Side-chain chemistry at the interface of a minibinder with DinB

A protein surface that mixes exposed hydrocarbon with amides, charges and open loop backbone poses a double problem: a binder must cover the nonpolar groups while replacing the hydrogen bonds that the polar ones made with water. The site considered here, on the damage-inducible protein DinB from Sphingobacteriaceae, was such a surface. All structures and outcomes were computed, so statements about binding describe the quality of a predicted interface and rest on no experiment.

The target sequence was: MQQILLQQYRLVLSARSALFDYCKTLKPEDSLKPLPAFNNESILSQLIHVANCYLFWLSKTAMQQLRPFFNNEEHQDIPSVIQVFDKVDIMMHEFLHYFSGSLEQQRLITRPDGRQLTRSPFEIFTHVITHEFHHKGQVVSMSRQLGYTPVDTDVVRE

The starting design, a helical minibinder of 66 residues, was: SRKEEILKEYLEYVPKTLKSLDKQIKETKDPEVLKSLKFVKKALIADAEQALKHPEAGMFLGIYKG

Predicted complex (target, then binder):
């Protein structure tokens, strides 16, 4: 199972790379602009939120490693966001290695309020990659609202 | 403002959640669950301190409430 999830994550990286290449073409002020239709989020704050979702689920929750969240104020351009996602990639590889041989095993996890859930590392992996694609769609829509024409960022694309 | 909204949520959510976690820690006998509750309390405190210094990073508070 680890090898198939690694292959799936490489496809996620391909789509993320297409999105990042597109985001580099935006005016820097537009990528920082809070949009009322998106709860006053910017394109950059949405991308940092995605990275923090990976950090929260892979590191803090599944591996119970204490790690500070990424701060929006420290990541005010696309190159800086890319560096954040380089760290996310390390966390993903660590996560898949940590649970190798038990990726489908249900485990008791603890929410921040103390609630107990039963989830497998496979379900956590699925949660974080689908959460990224949800917000990728929002970033694309935000760029349209700002007047841009997005490139294709689908996994299966030409 | 967004900073004021985040601060209001922390002043309401974090103290209530810490009090609930302290009660759960006192009542929990399973060593693995107890270890996990203590970690979550430590993480909540650290993350709250970070958000007070960096309010825009407090957007991860939604992850806590979900």
């Amino acid at each position: 199972m680890q090898q198939i999830l690694l292959q799936q994550y490489r496809l996620v990286l391909s789509a993320r790379s297409a999105l990042f290449d597109y985001c580099k073409t935006l005016k820097p002020e537009d990528s920082l602009k809070p949009l009322p239709a998106f709860n006053n989020e910017s394109i950059l704050s949405q991308l940092i939120h995605v990275a923090n979702c990976y950090l929260f689920w892979l590191s803090k929750t599944a591996m119970q490693q204490l790690r500070p969240f990424f701060n929006n104020e420290e990541h005010q351009d696309i190159p800086s966001v890319i560096q954040v996602f380089d760290k996310v990639d390390i966390m993903m590889h660590e996560f898949l290695h940590y649970f190798s041989g038990s990726l489908e095993q249900q485990r008791l996890i603890t929410r921040p309020d103390g609630r107990q859930l039963t989830r497998s590392p496979f379900e956590i992996f699925t949660h974080v990659i689908t959460h990224e694609f949800h917000h990728k769609g929002q970033v694309v829509s935000m760029s349209r609202q700002l007047g841009y024409t997005p490139v294709d960022t689908d996994v299966v694309r030409e | 403002s967004r900073k004021e909204e985040i601060l209001k949520e922390y002043l309401e959510y974090v103290p209530k959640t810490l009090k609930s976690l302290d009660k759960q820690i006192k009542e929990t006998k399973d060593p693995e669950v107890l270890k996990s509750l203590k970690f979550v309390k430590k993480a909540l405190i650290a993350d709250a301190e970070q958000a007070l210094k960096h309010p825009e990073a407090g957007m991860f508070l939604g992850i806590y409430k979900g």

Each trial mutated the parent sequence, meaning the best design at that point, and was compared with it. Residues belong to the binder unless assigned to the target.

1. Q50→H, in helix 2, made predicted binding much weaker. The glutamine had lain against target P68 and F69, hydrogen bonding to the target's F69 backbone and to its N71. With histidine, no reliable binding arrangement emerged, perhaps because a rigid ring could not reproduce the reach and geometry of the amide.

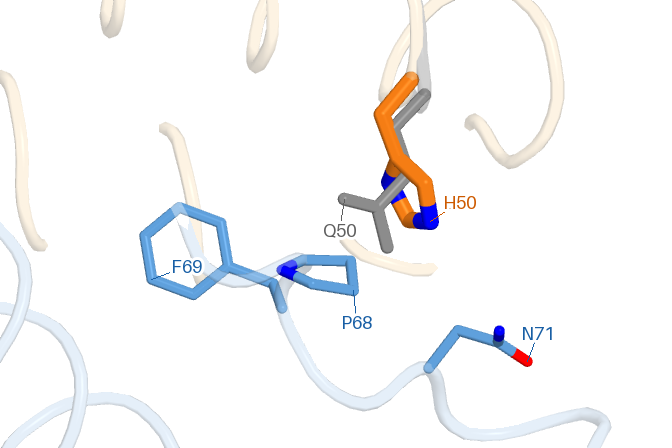
Q50→H, with the old side chain in gray, the new one in orange, and target P68, F69 and N71 in blue. Dashes in these pictures mark polar contacts in a single prediction; a bond that most other predictions lack is treated as absent in the text.

2. With V40→L, Y64→S and G66→A, computed binding went down. The binder adopted a different pose, in which position 40 left target T110, R111 and P112 for target H93, E94 and H97. Y64 had rested on target F56, F69 and P112, whereas S64 only grazed target Q64 to L66; the terminal residue remained marginal. Lost aromatic packing was a plausible cause, but the mutations were not separated.

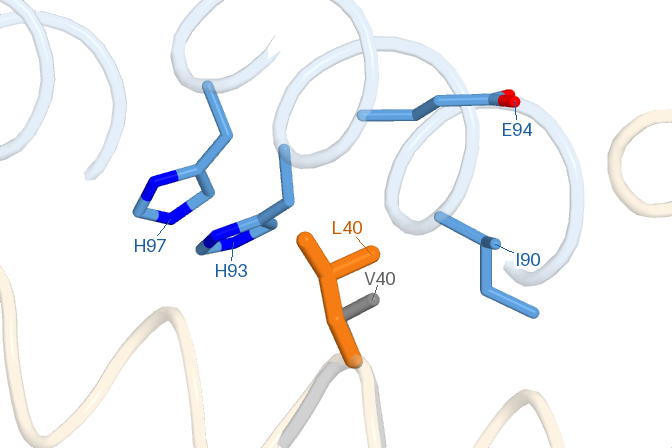
V40→L near target I90, H93, E94 and H97, with the old binder superimposed on the new pose.

3. Combining L21→F, F39→Y and F60→R was predicted to impair binding severely. The local contacts did not explain this: F21 met target G114, Y39 bonded to the backbone of target K60, and R60 traded packing on target F69 for contacts that included a salt bridge with target E41. Elsewhere, however, Q24 and I63 lost their hydrogen bonds to target D113 and R111, respectively.

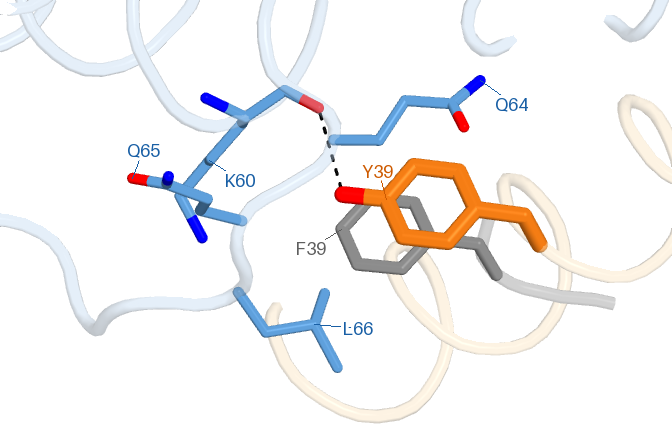
F39→Y beside target K60, Q64, Q65 and L66.

4. A43→N, in helix 2, made the modelled interaction stronger and was carried forward. Alanine had scarcely reached target L66, while asparagine lay against target K60 and L66 and hydrogen bonded to the lysine. A neutral amide appeared to fill unused space while offering the charged amine a partner.

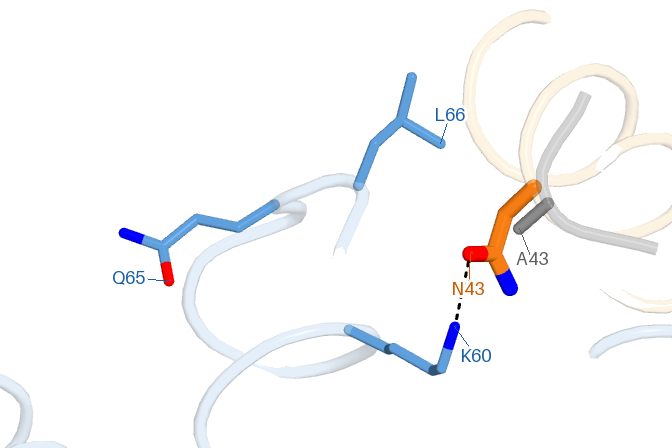
A43→N beside target K60, Q65 and L66.

5. After R2→Q, S20→Y and Q24→V, all in helix 1, computed binding fell sharply. Q2 and Y20 replaced glancing contacts with packing on target N39 and G114, respectively. V24, though, lost the glutamine's hydrogen bond to the backbone of target D113 and found no lasting contact. That loss may have outweighed the gains, although no single mutation could be blamed.

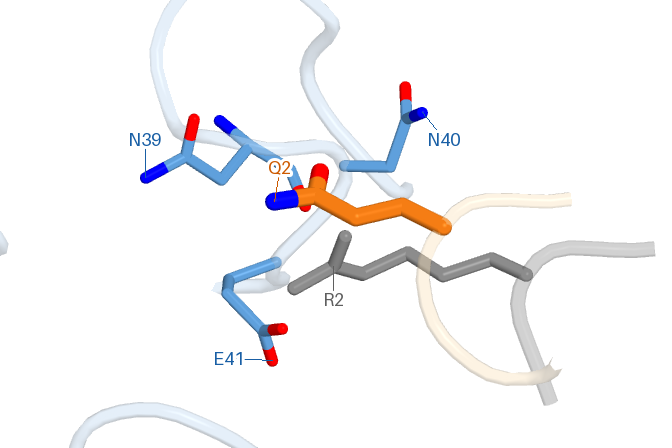
R2→Q near target N39, N40 and E41.

6. Q50→W left predicted binding far weaker. Tryptophan still touched target F69 but gave up both hydrogen bonds and the packing on target P68, and nearby H54 lost its hold on target E73. A larger surface seemed a poor substitute for a well-placed amide.

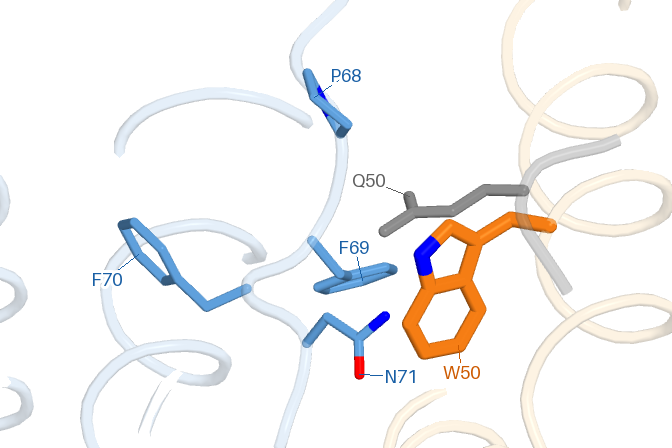
Q50→W with target P68, F69, F70 and N71.

7. When N43→D, Y64→R and K65→E were made together, the modelled interaction became much weaker, and the binder could not be placed with confidence. In the parent sequence, N43 had bonded to target K60, Y64 had covered target F56, F69 and P112, and K65 had only brushed target R111. Putting a charge on the nonpolar patch may have been costly, but its share was unknown.

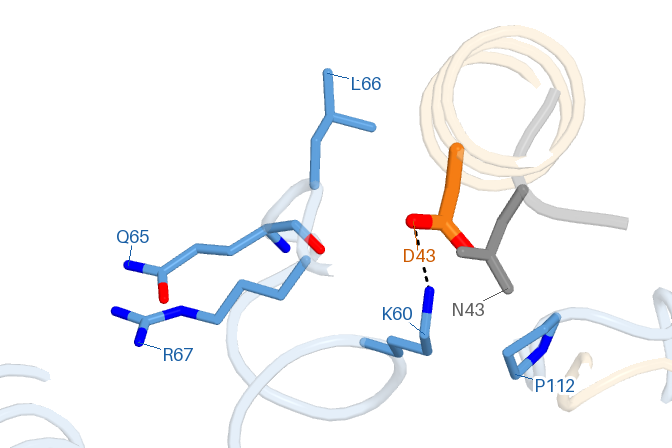
N43→D with target K60, Q65, L66, R67 and P112.

8. F60→Y, in helix 3, left computed binding essentially unchanged, and the parent sequence was retained. The ring stayed on target F69, lost its packing on target N52 and gained a hydrogen bond to target N71. This partly polar setting apparently accommodated a hydroxyl without net benefit.

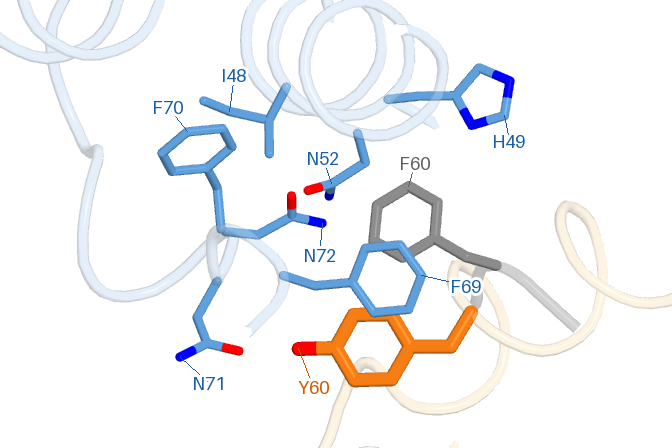
F60→Y among target residues including H49, N52, F69 and N71.

9. Q50→F was predicted to impair binding greatly. Of the glutamine's contacts, phenylalanine kept only the packing on target P68, having no polar group to bond with target F69 or N71. Histidine, tryptophan and phenylalanine had thus fared alike, suggesting that this target loop favored a slender, flexible hydrogen-bonding side chain over a ring.

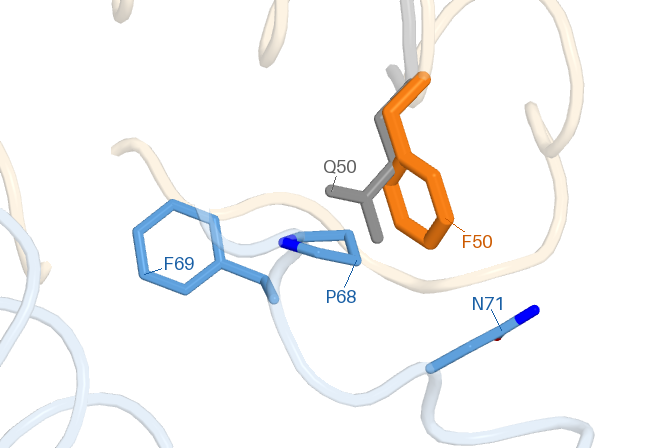
Q50→F beside target P68, F69 and N71.

10. H54→N, in the loop between helices 2 and 3, gave stronger predicted binding and entered the parent sequence. Histidine had leaned on target N71 and E73 and bonded to the glutamate. Asparagine bonded to target N71 instead, and I63 gained contact with target F69. The smaller residue may have let helix 3 settle more favorably.

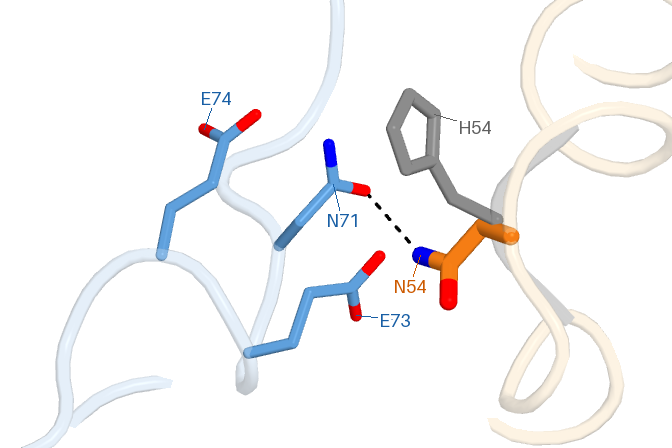
H54→N near target N71, E73 and E74.

11. With Q24→M, computed binding dropped steeply, and no dependable model of the complex resulted. Methionine resembles glutamine in length but lacks the amide that had bonded to the backbone of target D113. In keeping with the valine of trial 5, this suggested that the bond helped to tether helix 1 in this parent sequence.

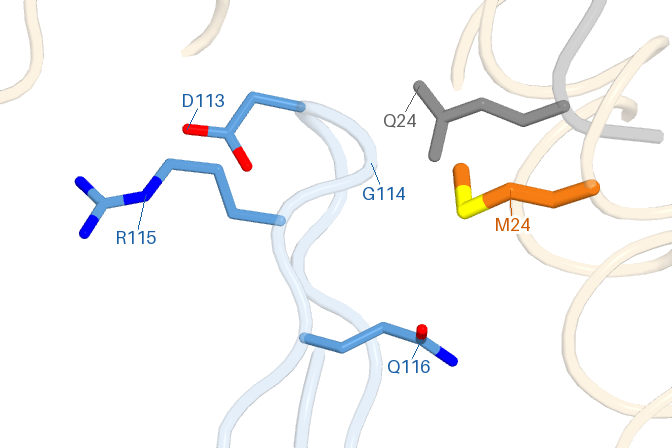
Q24→M with target D113, G114, R115 and Q116.

12. L11→K, in helix 1, weakened the modelled interaction. Neither residue made persistent contact with the target, and new salt bridges from R2 to target E41 and from K3 to target E73 did not prevent the decline. E56 lost its bond to target N72, and I63 its contact with target F69. The effect was presumably indirect, perhaps through the packing of the binder's own helices.

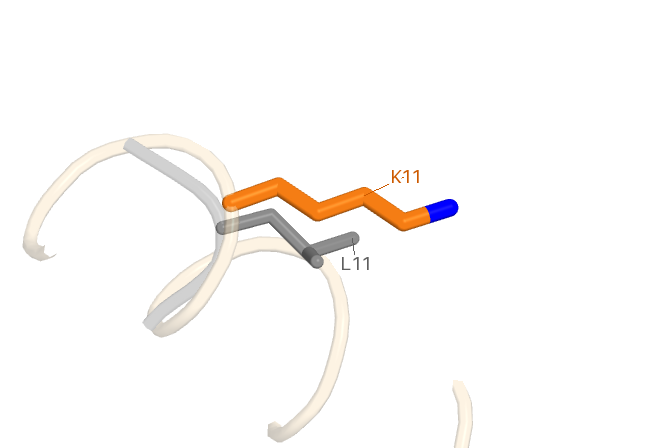
L11→K, with no target residue close enough to be drawn.

13. For I63→Y, in helix 3, predicted binding was weaker. Isoleucine had nestled among target H49, N52, F56 and F69. Tyrosine added hydrogen bonds to target H49 and C53, but both it and Y64 lost contact with target F69, and N54 lost its bond to target N71. The longer side chain may have made its bonds at the cost of displacing its neighbors.

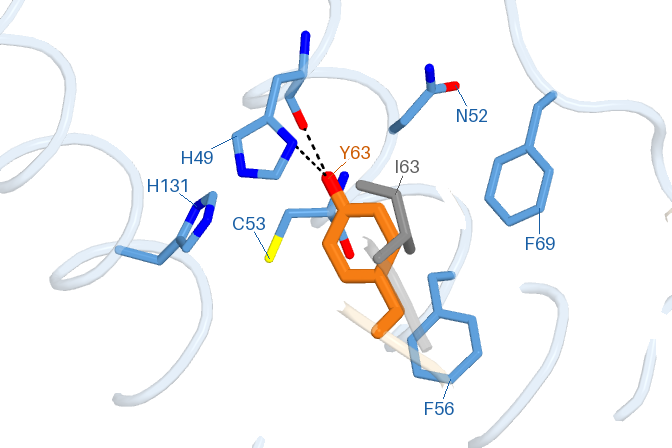
I63→Y among target H49, N52, C53, F56, F69 and H131.

14. F39→L, in helix 2, made the modelled interaction far weaker. The phenyl ring had spanned target Q64, Q65 and L66, of which leucine reached only the first. Although N43 gained a bond to the backbone of target Q65, hydrogen bonds from S36, Q50 and N54 disappeared. The broad ring probably helped to hold helix 2 in register along the target loop.

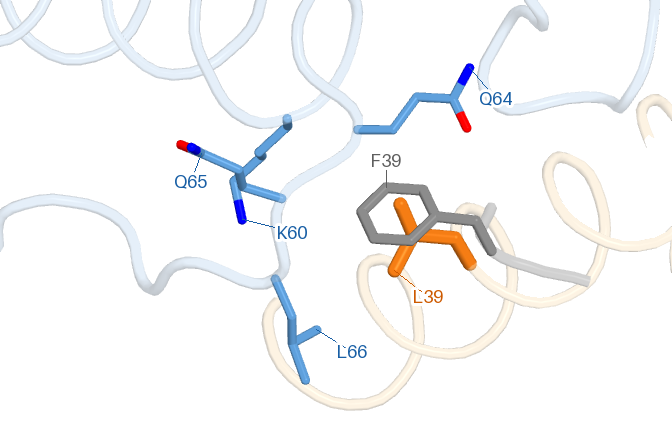
F39→L beside target K60, Q64, Q65 and L66.

15. G66→P, at the C terminus, lowered computed binding. Both residues merely skimmed the target, glycine at its W57 and H127 and proline at its R111. Among the changes elsewhere, Y64 lost its backbone hydrogen bond to target R111, so proline may have restricted the shape that the end of the chain could adopt.

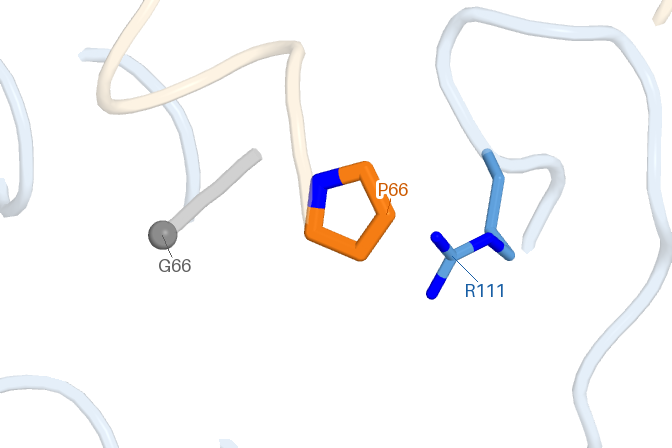
G66→P near target R111, with the old binder superimposed on the new pose.

16. Together, T17→V, V40→A and L44→F were predicted to improve binding, and all were kept. V17 remained on target D113, while A40 retained target P112 but let go of target T110. F44 reached target P112 and D113, where leucine had made no stable contact. L21 also gained target D113, although Q24 and S36 lost their bonds to target D113 and T110, respectively. The smaller residue at 40 may have made room for the ring at 44, but the gain belonged to the set.

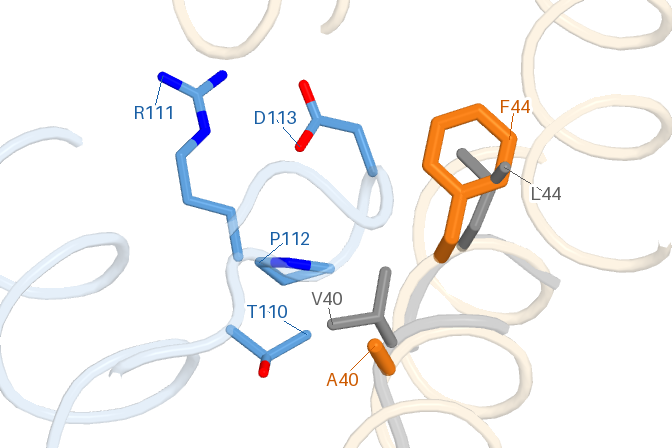
V40→A and L44→F with target T110, R111, P112 and D113.

17. After K42→L, in helix 2, predicted binding was about the same, and the lysine stayed. Each side chain made only fleeting contact with target L66, which suggested that the position lay too near the rim for added hydrophobicity to matter.

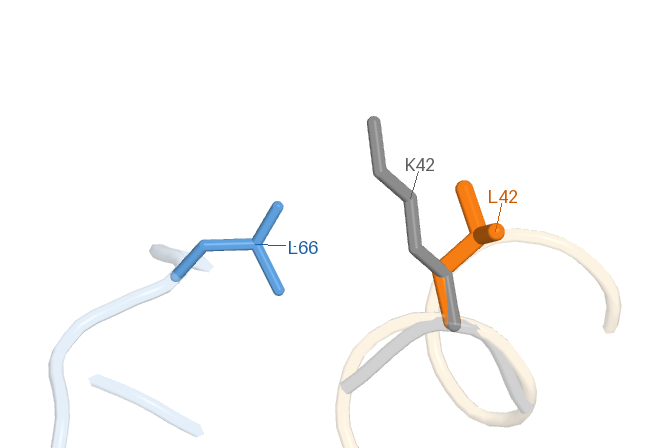
K42→L beside target L66.

The best design overall came from trial 16 and carried T17→V, V40→A, A43→N, L44→F and H54→N. Its interface was modelled with confidence, and its predicted binding was much stronger than that of the starting design.

Its sequence was: SRKEEILKEYLEYVPKVLKSLDKQIKETKDPEVLKSLKFAKKNFIADAEQALKNPEAGMFLGIYKG

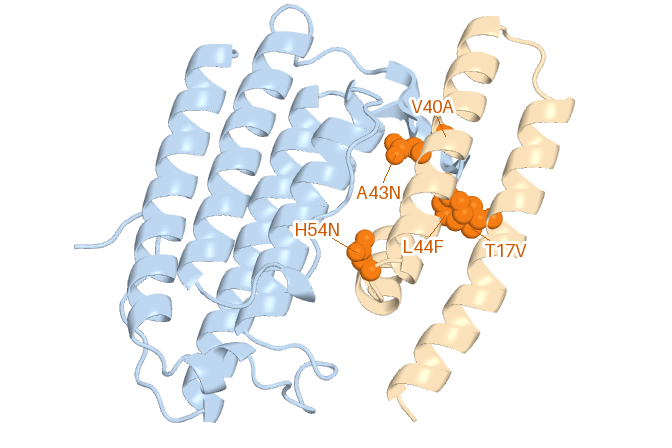
The final complex, with the target in pale blue, the binder in pale orange, and side chains that differ from the start as orange spheres.

The predictions favored nonpolar packing interspersed with neutral amides. On helix 2, this meant a phenyl ring at 39 across target Q64 to L66, asparagine at 43 against target K60 and L66, and glutamine at 50 bonding to target F69 and N71. S36 bonded to target Q64 and D47 paired with target K60, though neither was varied. On helix 3, compact I63 and aromatic Y64 covered target F56 and F69. Around target P112 and D113, the preferred combination was valine at 17, alanine at 40 and phenylalanine at 44. Asparagine was favored over histidine at 54, although it was not among the final interface contacts, while positions 42 and 60 tolerated leucine and tyrosine, respectively.

The predictions disfavored rings at 50, a smaller leucine at 39, a larger tyrosine at 63, lysine at 11 and proline at the terminus. They also disfavored removing the amide at 24, at least while it bonded to target D113. Additional hydrogen bonds or salt bridges were not sufficient in themselves, and several designs that gained them while losing established contacts had weaker predicted binding.